# Designing a minibinder against ribosomal protein uL15

This site on uL15, a large ribosomal subunit protein from ray-finned fishes, poses a problem of mixed chemistry. An exposed strand edge offers backbone hydrogen bonds, while nonpolar side chains lie beside charged ones and a proline-rich loop. An 86-residue minibinder has to accommodate them all. Every structure and outcome here is a computed prediction, plausible but untested by experiment.

Target sequence: MRHYHLKRNTLFCPTINLDKLWTLVSEQTRVNYSKKPDGPAPIIDVVRAGFFKVLGKGKLPKQPVIVKAKYFSRRAEEKIKGVGGACVLTA

Starting binder, the first running best: SPAYYRILARMLMLQRRNPSEADIERLLSRMSYRALLIYASMMRDVLEGREHGGVRISFGSDESNRRVYRILLRYIARRRRGEVPQ

## The first helix and the paired strand

Where does the R10->W variant land relative to the running best?

On par, by prediction, so it is not kept. R10, in the binder's first helix, rests against target P40, whereas tryptophan finds no lasting partner. Binder A9 and M13 lose contacts with the same loop, but R16 gains hydrogen bonds to its backbone, which may compensate.

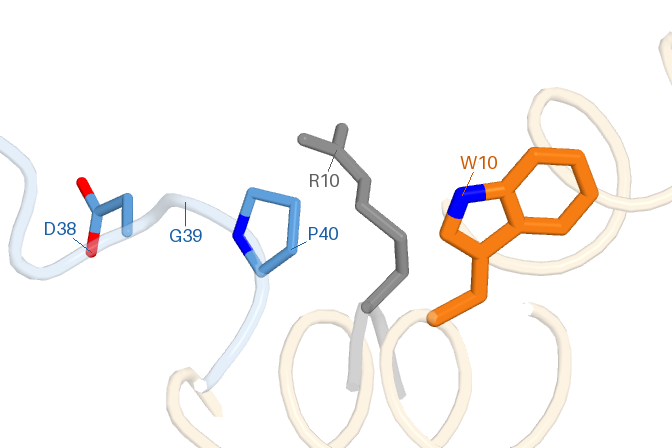
R10->W near target D38, G39 and P40, with the old side chain gray, the new one orange and target residues blue. These views use one predicted model apiece and draw its polar contacts as dashes; some don't hold up in repeat predictions, and the text doesn't count them.

Is binding to the target preserved in the R16->K + R56->Q + G60->V variant?

No, predicted binding drops sharply. Binder R16 hydrogen-bonds to the backbone of target K62, R56 pairs with target L89, and G60's backbone bonds to target K81. The variant cannot be placed reliably. Lysine's shorter reach or valine's restricted backbone could be responsible, but the effects are inseparable.

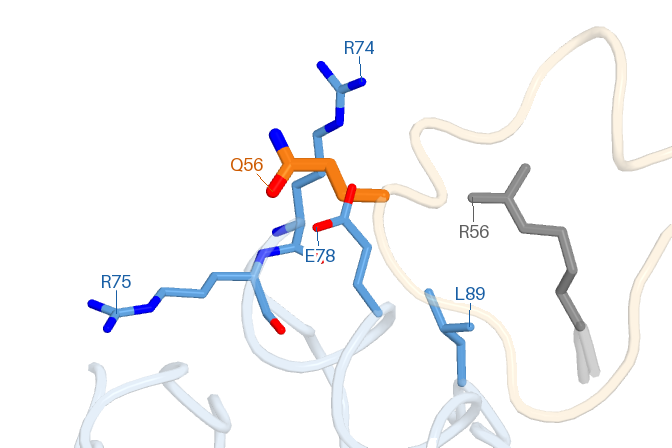
R56->Q overlaid on the earlier pose, near target R74, R75, E78 and L89.

Would you expect L8->D to loosen this binder's hold on the target?

Yes, the modelled hold loosens. Binder L8 lies against target I66, a nonpolar pairing. With aspartate the binding position becomes uncertain, probably because a charge is costly to bury against isoleucine.

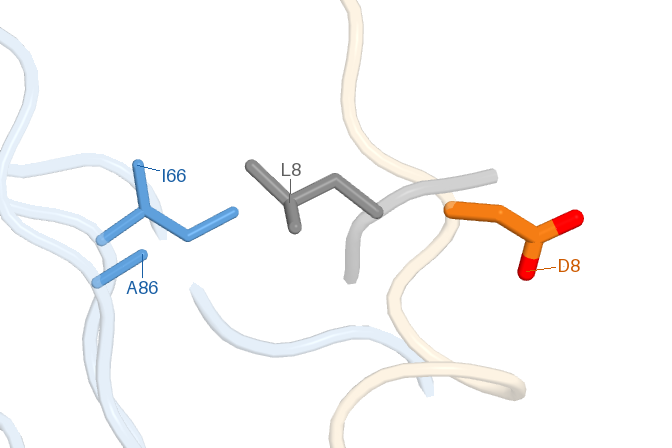
L8->D overlaid on the earlier pose, near target I66 and A86.

Is this binder improved by L8->E + A9->M + F59->Y?

It appears not; predicted binding worsens greatly, and no dependable arrangement emerges. A charge again replaces the leucine facing target I66. Methionine may crowd target P40 and A41, where binder A9 fits, and tyrosine adds a hydroxyl to the ring touching target A86. Any of these could contribute.

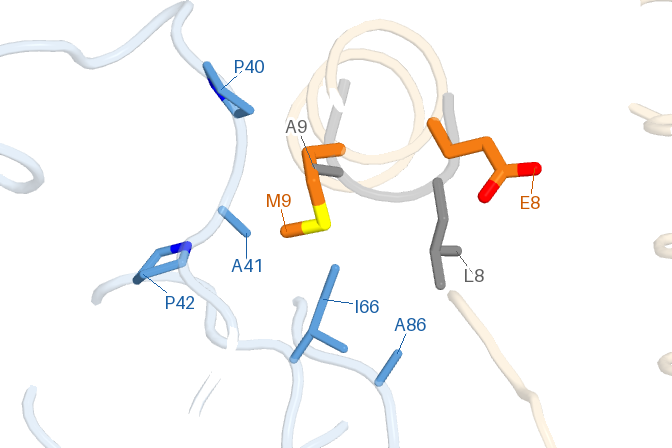
A9->M and L8->E overlaid on the earlier pose, near target P40, A41, I66 and A86.

Briefly: Y5->W + L8->M + R56->F and binding?

The combination severely impairs it in the model, leaving the docking unresolved. Binder Y5 covers target I43, K68 and V88, with L8 on I66 and R56 alongside L89. The replacements are all hydrophobic, which suggests that nonpolar character alone is insufficient and shape matters too.

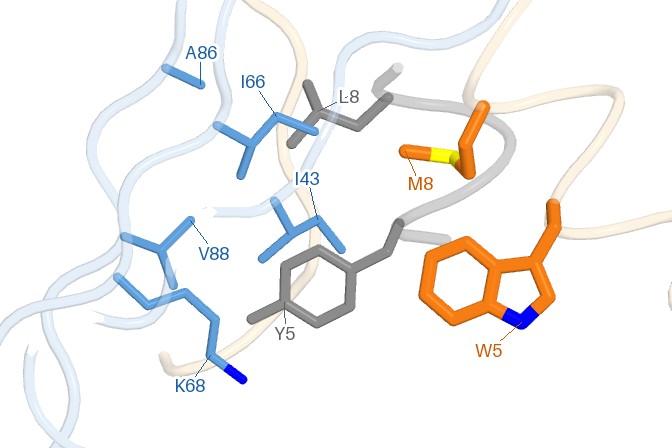
Y5->W and L8->M overlaid on the earlier pose, near target I43, I66, K68 and V88.

## The polar rim and its neighbors

Where does the M13->R + V55->E + R56->K variant land relative to the running best?

Far above it in the predictions, and it becomes the running best. Binder V55 offers only nonpolar contact to target V88, L89 and T90. Glutamate still touches V88 and T90, adding a salt bridge to target K68 and a hydrogen bond to T90. Binder position 13 shifts from target P37 and P64 to the acidic D38, while K56 retains the backbone pairing with L89. Better charge matching is a plausible explanation, though no substitution can take sole credit.

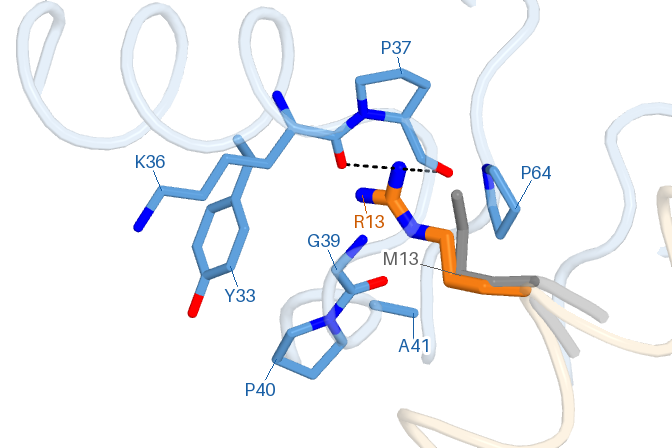
M13->R near target Y33, K36, P37, G39, P40, A41 and P64.

Is binding to the target preserved in the G54->W variant?

No, it is predicted to be much reduced. Binder G54, in a loop, only grazes target L89, T90 and A91. Tryptophan gains no stable contact, and neighboring E55 loses its hydrogen bond to T90. The loop may need glycine's flexibility.

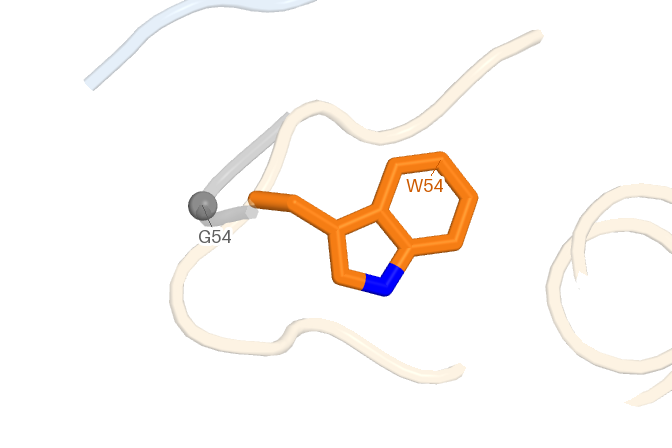
G54->W, with no target residue close enough to draw.

Would you expect R13->E to loosen this binder's hold on the target?

Yes, the computed hold loosens greatly. Binder R13 touches target D38, but glutamate has no consistent partner, and binder L8, A9 and I57 each lose contact with part of the site. Repulsion between the two acidic side chains is a likely cause.

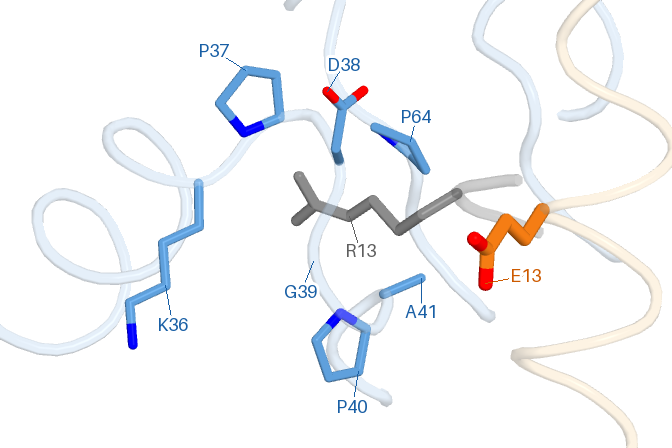
R13->E near target P37, D38, G39 and P40.

Is this binder improved by L8->V + R17->M + I57->S?

It appears not; predicted binding is far worse, with no trustworthy placement. Valine shortens the side chain reaching target I66 and A86, serine removes nonpolar cover from target V88, and methionine removes a positive charge near target D38. Their shares of the loss are unknown.

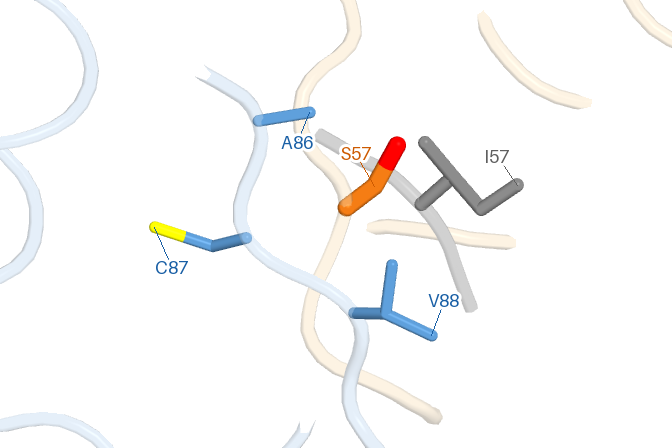
I57->S overlaid on the earlier pose, near target A86, C87 and V88.

Briefly: R13->Y and binding?

It impairs predicted binding, though less than glutamate does. Tyrosine still touches target D38, while binder E55 loses its bond to target T90. Together, these variants suggest that position 13 prefers a positive side chain to a neutral one and tolerates a negative one least.

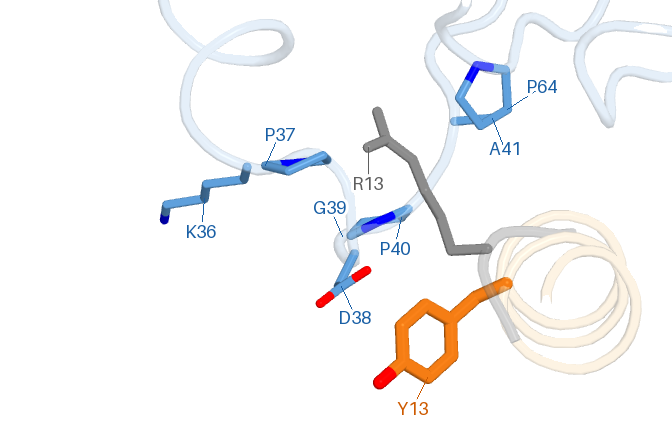
R13->Y near target P37, D38, G39 and P40.

## The strand edge and the helix face

Where does the S58->P variant land relative to the running best?

Far below it, by computation, with no settled binding position. Binder S58 hydrogen-bonds to target E77 and K81 and pairs backbones with C87. Proline has neither a hydroxyl nor a backbone NH, so it probably disrupts both kinds of interaction.

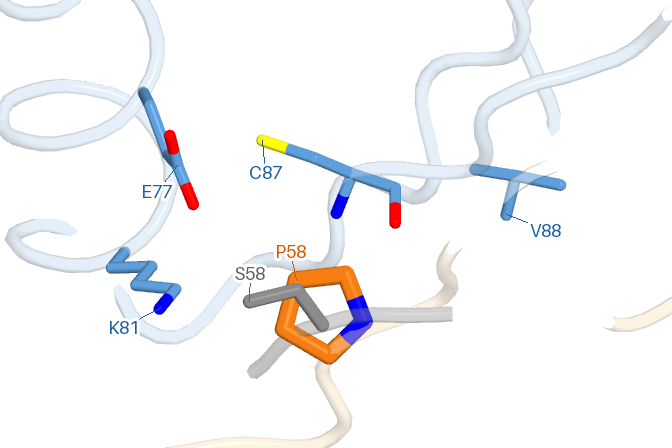
S58->P overlaid on the earlier pose, near target E77, K81, C87 and V88.

Is binding to the target preserved in the R16->H + K56->S + S58->W variant?

No, modelled binding falls steeply and the complex is poorly defined. Histidine shortens the side chain lying on target P64, serine alters the residue paired with L89, and tryptophan puts a bulky ring where a hydroxyl meets E77 and K81. Crowding there is plausible but not isolated.

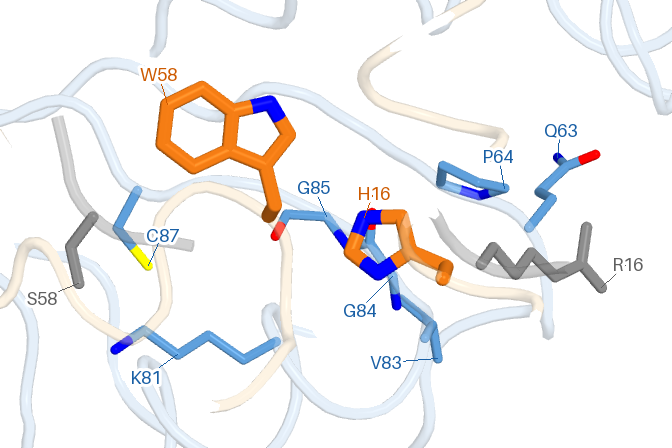
S58->W and R16->H overlaid on the earlier pose, near target P64, K81, V83 and C87.

Would you expect R10->K to loosen this binder's hold on the target?

Yes, it loosens in the prediction. Neither side chain touches the target consistently in this background. Binder L8 loses target A86 and E55 loses its bond to T90, but the contacts do not explain why so conservative a substitution matters.

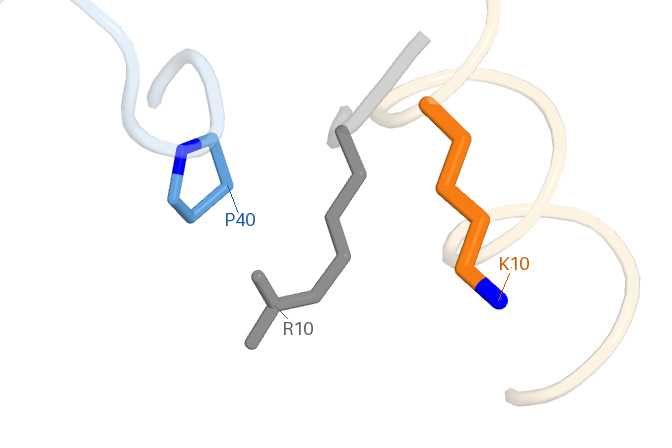
R10->K near target P40.

Is this binder improved by L12->V?

It appears not; computed binding worsens greatly. Binder L12 spans target I66, G85 and A86, whereas valine reaches only G85. Binder R13 also moves from target D38 toward Y33 and A41. The shorter side chain probably leaves the nonpolar patch underfilled.

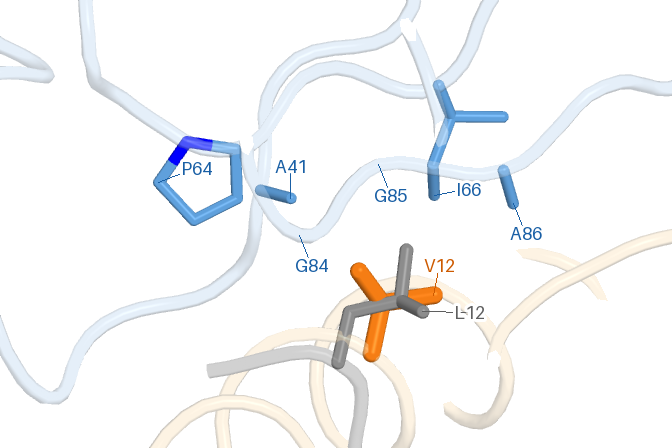
L12->V near target I66, G85 and A86.

## The hydrophobic patch and the periphery

Briefly: I57->F and binding?

It improves predicted binding, and this design becomes the running best. Both side chains rest on target V88 from the binder's strand. Elsewhere, binder Y5 gains target K68, R10 regains P40 and R17 bonds to the backbone of P37, while L8 loses A86 and R13 loses D38. The broader ring may seat the binder slightly differently.

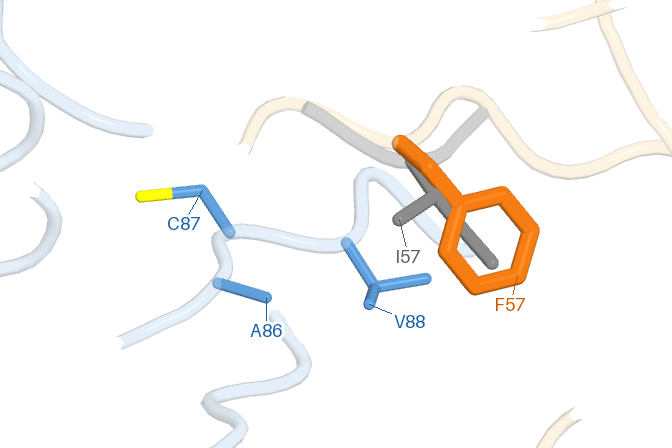
I57->F near target A86, C87 and V88.

Where does the L8->M + G54->F + F59->W variant land relative to the running best?

Far below it in the model, with its orientation in doubt. The substitutions reshape the side chain on target I66, replace the loop glycine near L89 and enlarge the ring on A86. The loss echoes G54->W, although the other changes may also contribute.

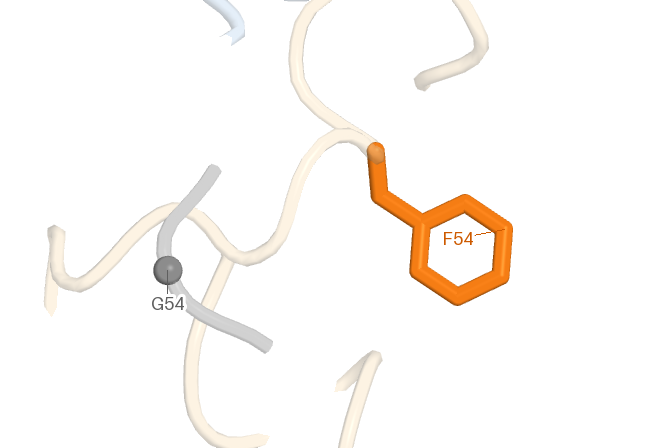
G54->F overlaid on the earlier pose, with no target residue close enough to draw.

Is binding to the target preserved in the G82->S variant?

Preserved and improved, by prediction, making this the running best. Position 82, in the binder's fourth helix, makes no lasting target contact with either residue. Binder R16 gains a hydrogen bond to the backbone of target V83, and Y5 loses V88. Serine might steady the helix, but the contacts leave the gain unexplained.

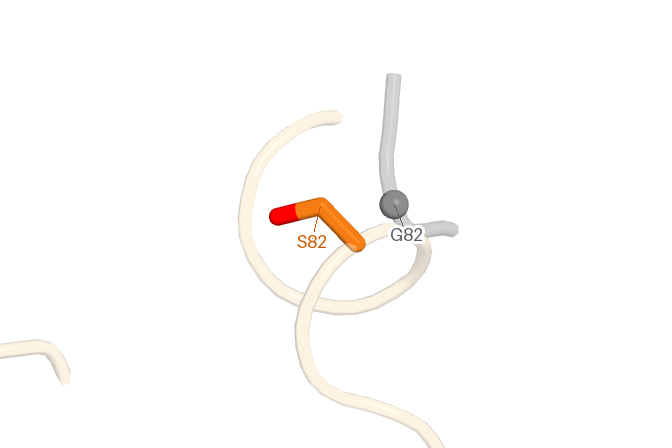
G82->S with the old binder overlaid on the new pose and no target residue close enough to draw.

Would you expect L12->Y + R17->Y + K56->M to loosen this binder's hold on the target?

Yes, the predicted hold loosens greatly, and no clear docking remains. Tyrosine may be too large for leucine's place on target I66 and G85. The arginine bonded to the backbone of P37 is also gone, and methionine changes the residue paired with L89. No single cause can be assigned.

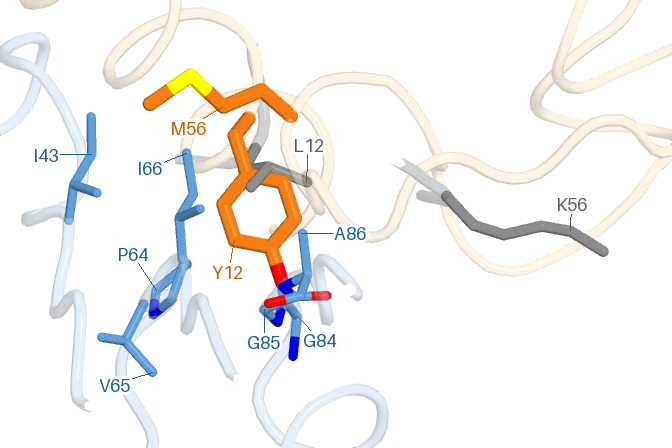
L12->Y and K56->M overlaid on the earlier pose, near target P64, I66, G85 and A86.

## The whole interface

The best design overall carries M13->R + V55->E + R56->K + I57->F + G82->S. It is predicted to bind far better than the start, with a confidently modelled interface.

Final sequence: SPAYYRILARMLRLQRRNPSEADIERLLSRMSYRALLIYASMMRDVLEGREHGGEKFSFGSDESNRRVYRILLRYIARRRRSEVPQ

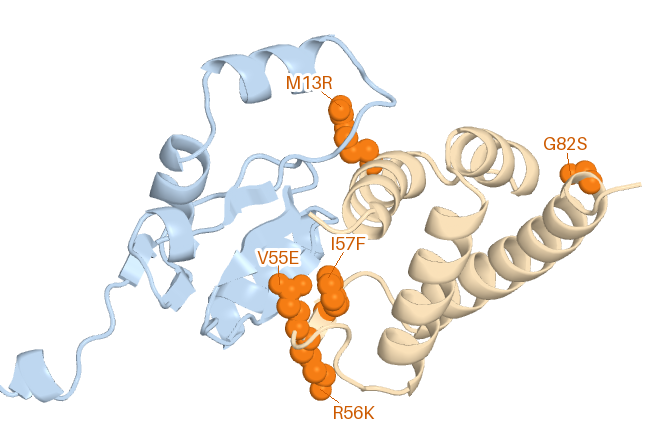
The final complex, with the target pale blue, the binder pale orange and side chains that differ from the start as orange spheres.

The predictions favor a paired strand beside a closely fitted helix. Binder K56 and S58 pair backbones with target L89 and C87, and S58's small polar side chain suits E77 and K81. Phenylalanines at binder 57 and 59 cover target V88 and A86. Leucines at binder 8 and 12 fit target I66, flanked by Y5 on I43 and K68 and a small A9 against P40 and A41.

At the rim, they favor complementary polar groups. Binder E55 and R30 form salt bridges with target K68 and D38, respectively. Binder R13 bonds to the backbone of target Y33, K36 and G39, R16 to that of K62 and V83, and R17 to that of P37.

On the binder, the predictions argue against acidic residues at 8 or 13, a shorter side chain at 12, proline at 58 and a bulky replacement for G54.